Editing a minibinder against a bacterial methylation subunit

The target is a putative type III restriction-modification system methylation subunit from bacteria, possibly just one domain of it.

Target sequence: MCWKKANLDLFVDNIKPDRTPEDLLFQVMLDWGVDLALPIAKQSIQGKDVFFVDGNVLTACFDASGSIDETFVKELAKLQPLRVVFRDAGFKNSAVKINVEQIFKLMSPVTEVKCI

Starting binder: SEAERLLERAKRKYRRARRNFRKFLRRNAKSEEKRERLRRIFREHFRKELRKYQKSERELEEFMNQ

Here is the predicted structure of the unmutated complex.
């Protein structure tokens, strides 16, 4: 509880209210050392905006509506990204958040998962 | 010294990132408000990174303002 909660609080404290999804992508690219020169695409998947950096290098969904379910997570895992980012506030419930890492471990074990 | 090596490595990383950041701005930031916001995010990130190796606030500012 305290280790995972402390990490969540740190990210929430760092997300300013005027930040757009594109600003969050930029921050994530800096934090992970992803080359800023790489091409960025945006697509809609199950009604949510998803960013792709250089194909499967980084996949990011900053939807914070609480509509992310396991089906959506599995759709992203099928793409086998090297790295994936979600918003904690985007998960439908805590069960989905807990299962995200297991879904990726099963379907795309190469993937590093981050929740902000 | 090892400390000097680590600082020079961090400076090279910053310089490379700054070149790529200029490209990123041209491609992705259409308004001056957005450009300024991204510059603040960029500087804050690399100030924290460089601060690990350059403890002098004055010298850090001088380098980052070059």
């Amino acid at each position: 509880m305290c280790w995972k909660k402390a990490n969540l609080d740190l990210f929430v404290d760092n997300i300013k209210p005027d930040r757009t999804p594109e600003d969050l992508l930029f921050q994530v690219m800096l934090d992970w050392g992803v080359d800023l020169a790489l091409p960025i695409a945006k697509q809609s998947i199950q009604g949510k905006d998803v960013f792709f950096v250089d194909g499967n290098v980084l996949t990011a969904c900053f939807d914070a509506s609480g509509s992310i379910d396991e089906t959506f997570v599995k759709e992203l895992a099928k793409l086998q990204p090297l790295r994936v980012v979600f918003r904690d506030a985007g998960f439908k419930n805590s069960a989905v958040k807990i299962n995200v890492e297991q879904i990726f471990k099963l379907m795309s074990p190469v993937t590093e998962v981050k929740c902000i | 010294s090892e400390a000097e090596r680590l600082l020079e490595r961090a400076k090279r990383k910053y310089r490379r990132a700054r070149r790529n950041f200029r490209k990123f701005l041209r491609r992705n930031a259409k308004s001056e408000e957005k450009r300024e916001r991204l510059r603040r995010i960029f500087r804050e990130h690399f100030r924290k990174e460089l601060r690990k190796y350059q403890k002098s606030e004055r010298e850090l500012e001088e380098f980052m303002n070059q």

All structures and outcomes here are computed predictions, not laboratory measurements.

Q: What does N20H do in the binder's first helix?

A: Predicted stability is about the same, so the starting design remains the baseline, the best design so far. N20 hydrogen-bonds to the target's D35 and rests against its L36 and A37. Histidine loses the L36 contact but keeps the rest, and as another hydrogen-bond donor it seems to suit the acidic D35 equally well.

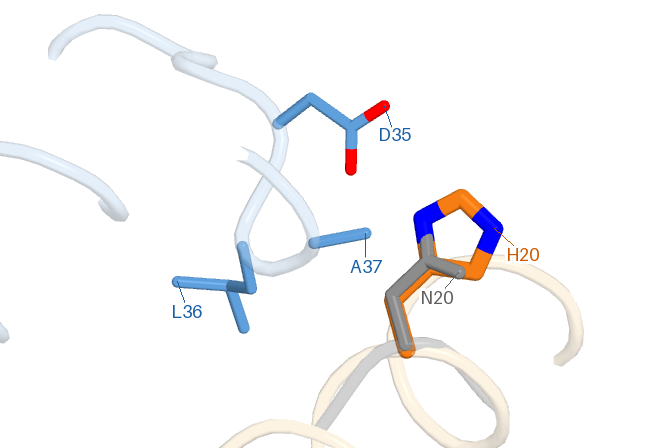
N20H beside target D35, L36 and A37, with the old side chain in gray, the new one in orange and target residues in blue. Throughout, dashed lines are the polar contacts of just the one model drawn; the text follows the consensus of the predictions, so the two can differ.

Q: How does F46W fare in the second helix?

A: It is predicted to destabilize the complex and is dropped. Both phenylalanine and the larger tryptophan only graze the target's L30, so the contacts do not explain the loss.

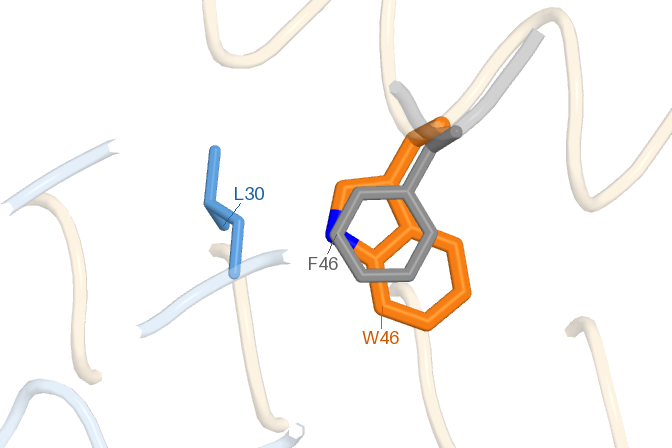
F46W with target L30.

Q: What follows from A17Q in the first helix?

A: This edit is predicted to stabilize the complex, and it joins the baseline. Alanine only brushes the target's L36. Glutamine lies against that leucine and hydrogen-bonds to the backbone of target V34 and L36. Loops often leave backbone groups exposed, and a longer side chain ending in an amide appears well suited to reaching them.

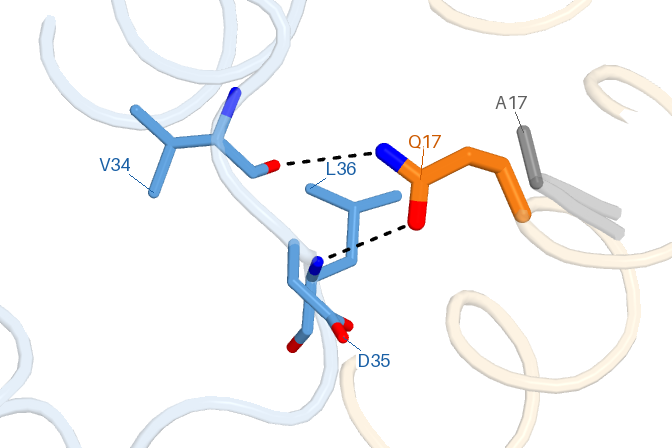
A17Q with target V34, D35 and L36.

Q: What happens with N20Y+K48I, one edit in each of the first two helices?

A: The pair is predicted to destabilize the complex strongly, and neither edit is kept. Tyrosine lies against target D35, L36 and A37 but lacks asparagine's hydrogen bond to D35. Binder position 48 makes no lasting contact as lysine or isoleucine, while binder H45 gains one with target D31. The missing hydrogen bond is a plausible cause, though the edits cannot be separated.

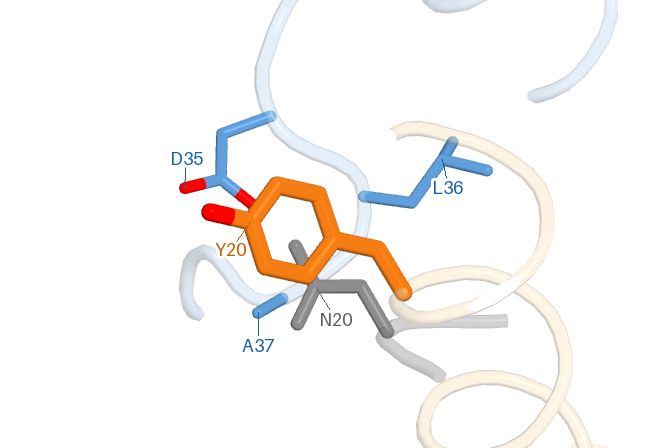
N20Y with target D35, L36 and A37.

Q: What about N20G on its own?

A: The prediction is a less stable complex, so N20 stays. Glycine has no side chain to offer the target's D35 and only skims its L36 and A37. It also tends to loosen helices, which may add to the cost.

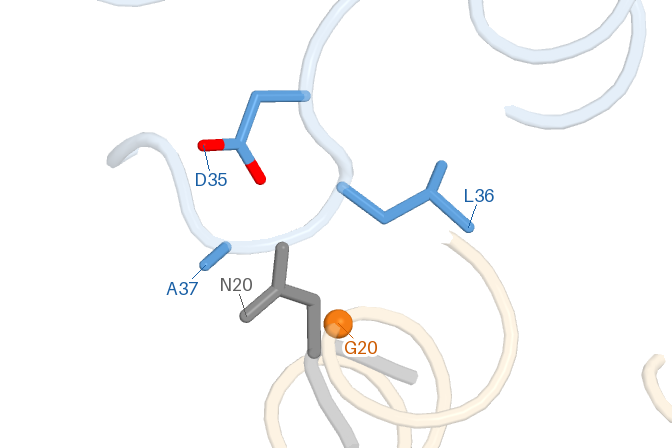
N20G with target D35, L36 and A37.

Q: How does the complex respond to F24I in the first helix?

A: A large destabilization is predicted, and the edit is discarded. F24 spans the target's F26 and I40, whereas isoleucine reaches only F26. Binder F21 also loses target L36, and binder R27 loses its hydrogen bond to the target's A37 backbone. New contacts from binder I41 and F46, to target Q27 and L30 respectively, do not compensate. Being hydrophobic is apparently not enough here: the ring's reach and flat shape seem to matter.

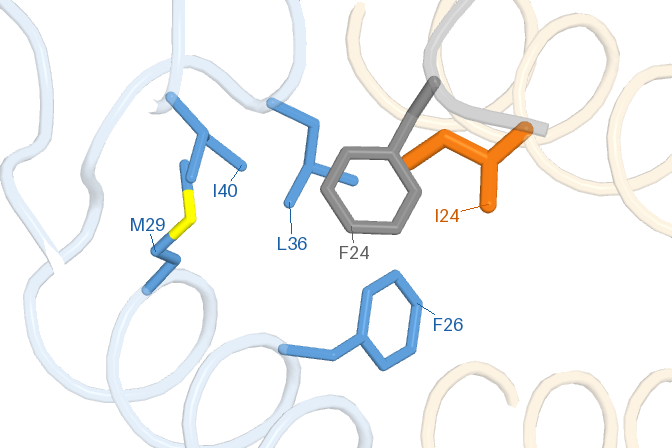
F24I among target F26, M29, L36 and I40.

Q: Where does N28D+L38M lead?

A: Together these edits are predicted to destabilize the complex, so the baseline stands. Position 28, in the first helix, grazes target I40 either way, and position 38, in the second, stays against target F26. Binder R27 even gains a hydrogen bond to the backbone of the target's L38. These contacts give no clear reason for the result.

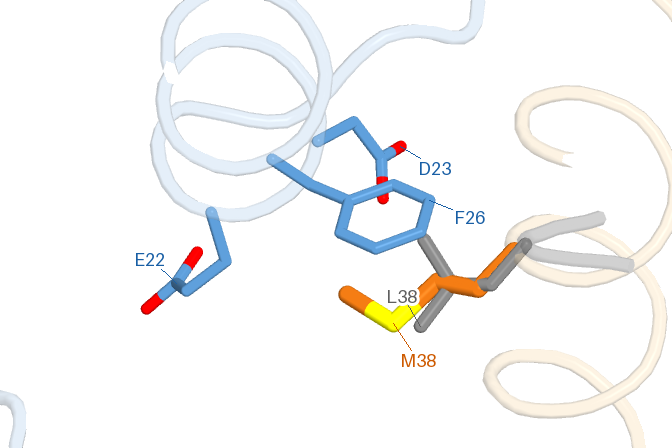
L38M with target E22, D23 and F26.

Q: What is the effect of N20K?

A: Predicted stability hardly moves, and the edit is not adopted. Lysine forms a salt bridge with target D35 but gives up target L36 and A37. Binder Q17 loses its hold on the target loop, and binder R40 comes near the similarly charged target R19, while binder I41 picks up target Q27. The gains may simply cancel the losses.

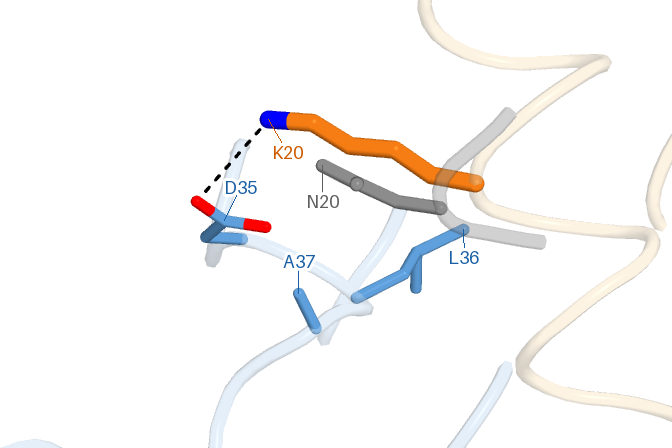
N20K with target D35, L36 and A37.

Q: What does L38F+K48R do in the second helix?

A: The pair is predicted to stabilize the complex, and both edits enter the baseline alongside A17Q. Phenylalanine keeps leucine's contact with target F26 and extends to target E22. R48 just reaches target Q27, where lysine had no lasting partner. The gain comes despite binder R40 approaching the positive target R19. Broader coverage of the target helix by the ring is a reasonable explanation, but neither edit is tested alone.

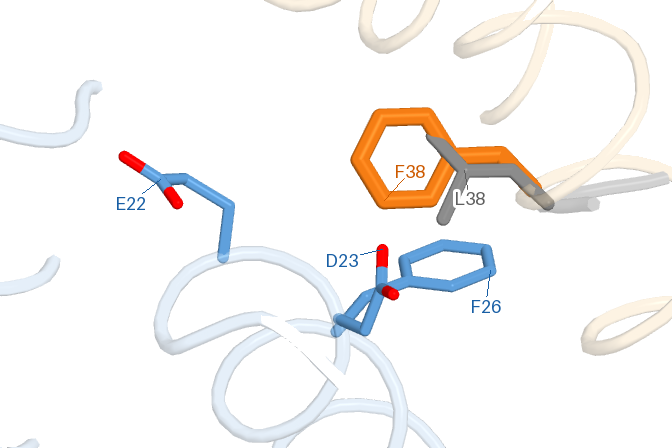
L38F with target E22, D23 and F26.

Q: How does N65D, in the third helix, compare?

A: It leaves predicted stability essentially unchanged and is not carried forward. Neither side chain engages the target. Binder R37 is no longer close to the positive target R19, but that brings no evident benefit.

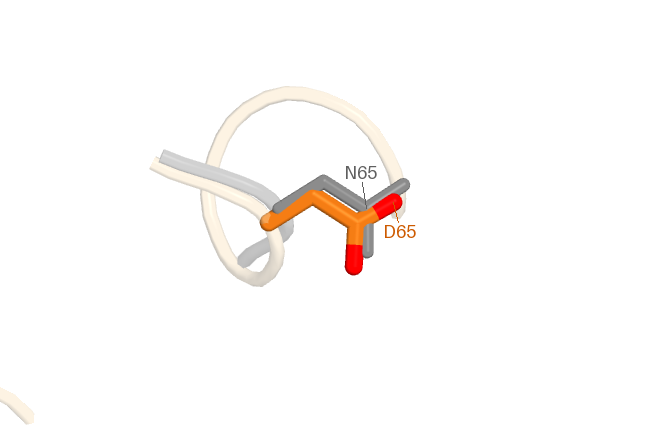
N65D, with no target residue close enough to be drawn.

Q: What comes of N20G+K23V in the first helix?

A: The complex is predicted to be about as stable as the baseline, which stays in place. Glycine again gives up the bond to target D35, and binder Q17 loses its backbone hydrogen bonds. However, valine sits against target A37, which lysine only brushed, binder H45 settles against target D31, and binder R40 clears target R19. These changes may offset the cost seen with N20G alone, though the baseline has also changed since that trial.

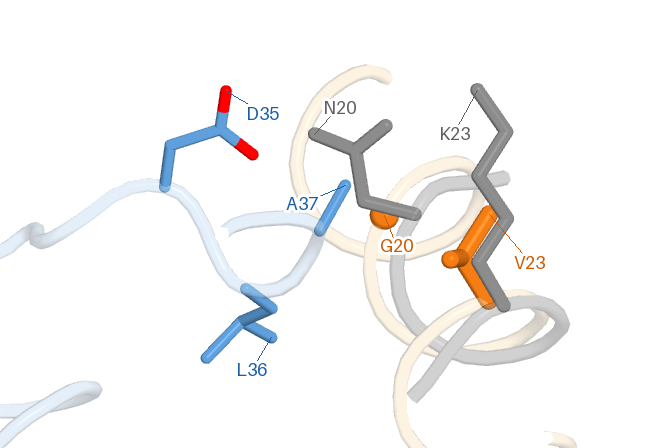
N20G+K23V with target D35, L36 and A37.

Q: How does F42V+H45Q fare in the second helix?

A: It is predicted to destabilize the complex severely and is set aside. In the baseline, F42 nestles among target F26, L30 and L36, while H45 rests on target L30 and hydrogen-bonds to its backbone and to target D31. The edited binder cannot be placed reliably, so its contacts are unknown. Shrinking F42 may hollow out the hydrophobic center, and glutamine may be a poor substitute for the histidine ring; either could be responsible.

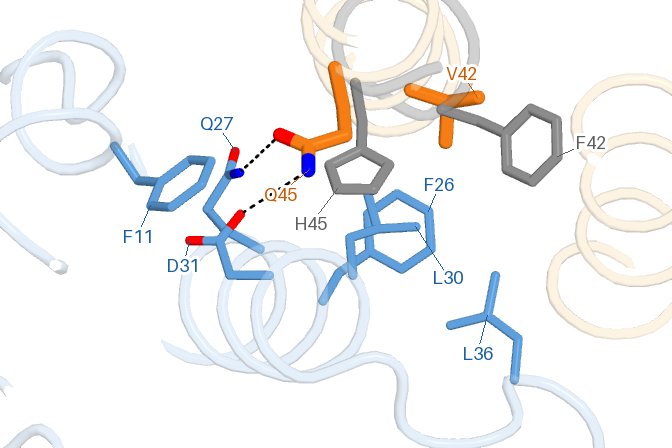
F42V+H45Q with target F26, Q27, L30, D31 and L36.

Q: What does E44A do in the same helix?

A: There is no appreciable predicted change, so E44 stays. Position 44 has no consistent target partner before or after. Binder R37 and R40 move clear of target R19, but binder I41 loses its contact with that arginine too, perhaps balancing any relief from repulsion.

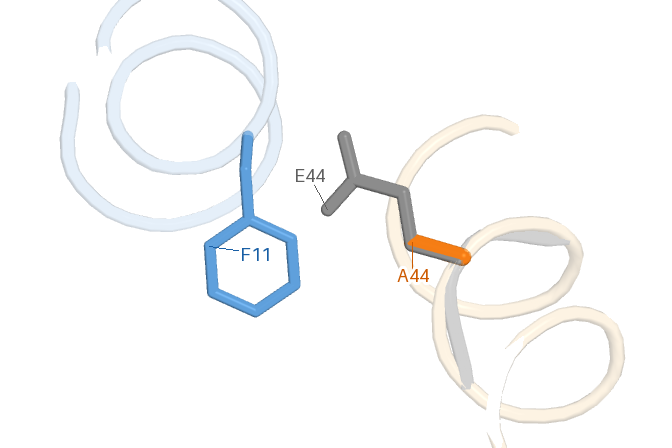
E44A with target F11, the old binder laid onto the new pose.

Q: And E44M+F46L?

A: The prediction is a much less stable complex, and both edits are dropped. Position 44 still has no target partner, and leucine loses the faint contact F46 had with target L30. Binder Q17 also lets go of target V34 and L36, though it does so with N20K at no net cost. The contacts poorly explain so large an effect; F46 might help hold the binder's helices in position.

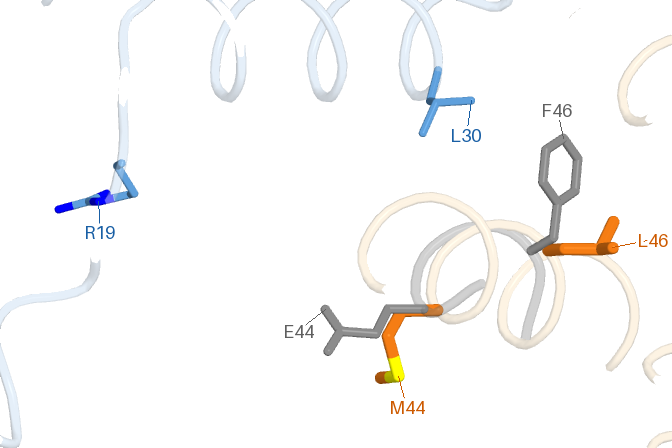
E44M+F46L with target R19 and L30.

Q: What is the result of F24S+H45W, which spans the first two helices?

A: Strong destabilization is predicted, and the baseline is retained. No trustworthy arrangement of the complex emerges. Small, polar serine is unlikely to replace F24 against target F26, L36 and I40, and tryptophan may be too bulky for the place H45 occupies beside target L30 and D31. The earlier F24I result makes position 24 a suspect, without clearing H45W.

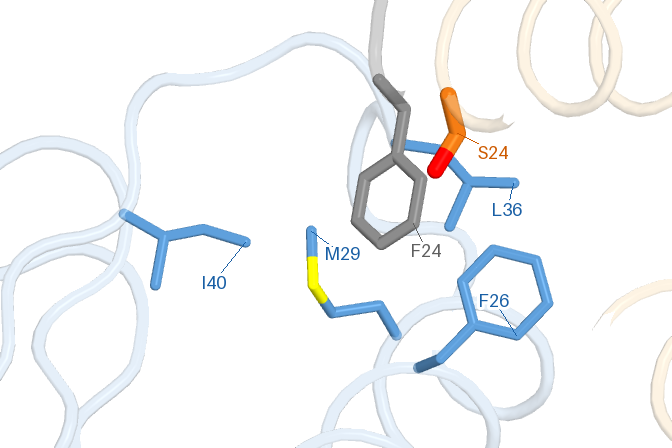
F24S among target F26, M29, L36 and I40.

Q: What happens with N20L+F38L?

A: These edits are predicted to destabilize the complex by a wide margin and are not kept. L20 cannot hydrogen-bond through its side chain and only skims target D35, L36 and A37, while binder Q17 loses its grip on the same loop. Binder L38 keeps target F26 but exchanges target E22 for D23. Weaker loop contacts and the missing ring could both contribute.

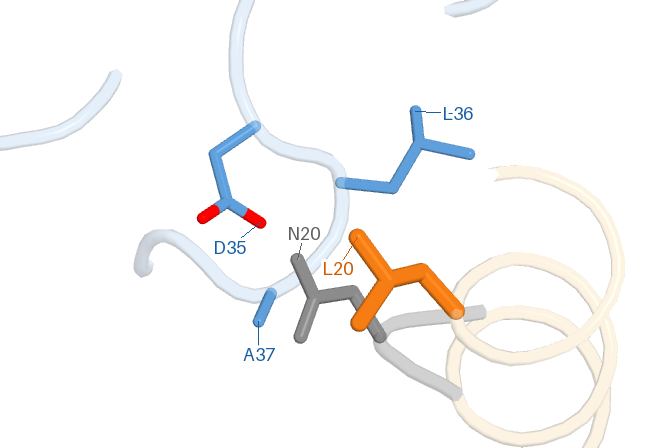
N20L with target D35, L36 and A37.

Q: How does F21Y+I41Y, also spanning the first two helices, turn out?

A: It is predicted to destabilize the complex, leaving the baseline as it is. Y21 keeps target F26 but loses target L36, and Y41 keeps F26 while trading target R19 for D23. Binder F38 gains target D23, and binder R37 and R40 move away from R19, without rescuing the design. Polar hydroxyls and extra bulk may fit badly around the target's F26, but the blame cannot be assigned to one edit.

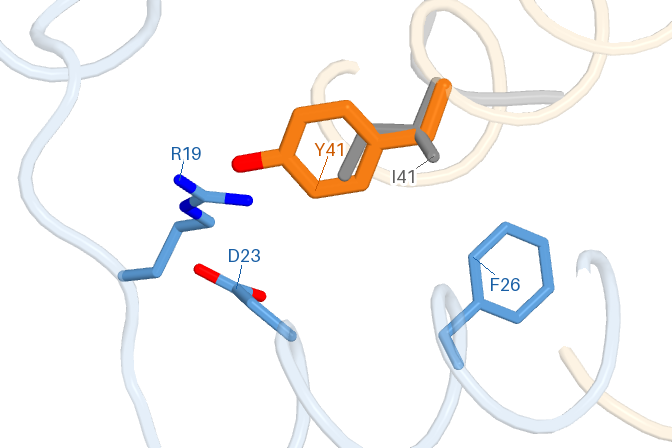
I41Y with target R19, D23 and F26, the old binder laid onto the new pose.

The best design overall carries A17Q+L38F+K48R. It is predicted to form a far more stable complex than the starting binder, with a confidently modelled interface.

Final binder: SEAERLLERAKRKYRRQRRNFRKFLRRNAKSEEKRERFRRIFREHFRRELRKYQKSERELEEFMNQ

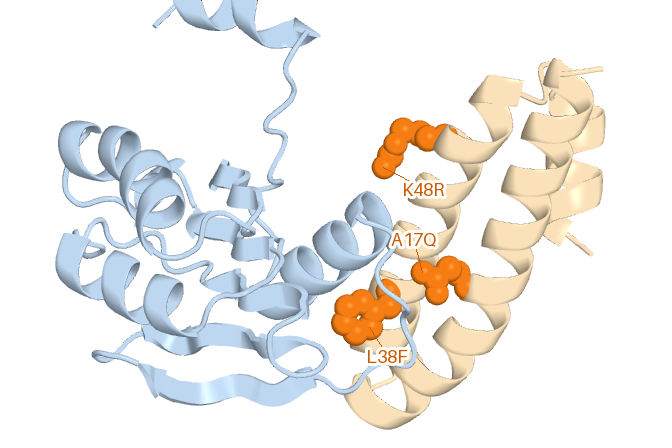
The whole final complex, with the target in pale blue, the binder in pale orange and side chains that differ from the start as orange spheres.

For this target, the predictions favor a largely aromatic cluster covering its F26, L30, L36 and I40. Binder F21, F24, F38, I41 and F42 all meet target F26. The case for phenylalanine is clearest at position 24; at the others, the evidence comes from paired edits.

Around that cluster, the predictions favor polar side chains: glutamine at binder position 17 for the target's V34 and L36 backbone, and asparagine, histidine or lysine at position 20 for target D35. The final model also pairs binder R27 with the target's A37 backbone, binder R37 with target D23 through a salt bridge, and binder H45 with target L30 and D31.

The predictions argue against shrinking F24, swapping the cluster's residues for tyrosines, replacing F42 and H45 together, or changing F46 despite its faint contact. Leucine and tyrosine at position 20 fare poorly in the pairs tried, and glycine there breaks even only in a design containing K23V. E44A and N65D offer no predicted gain, even though they ease the crowding of positive charges near target R19.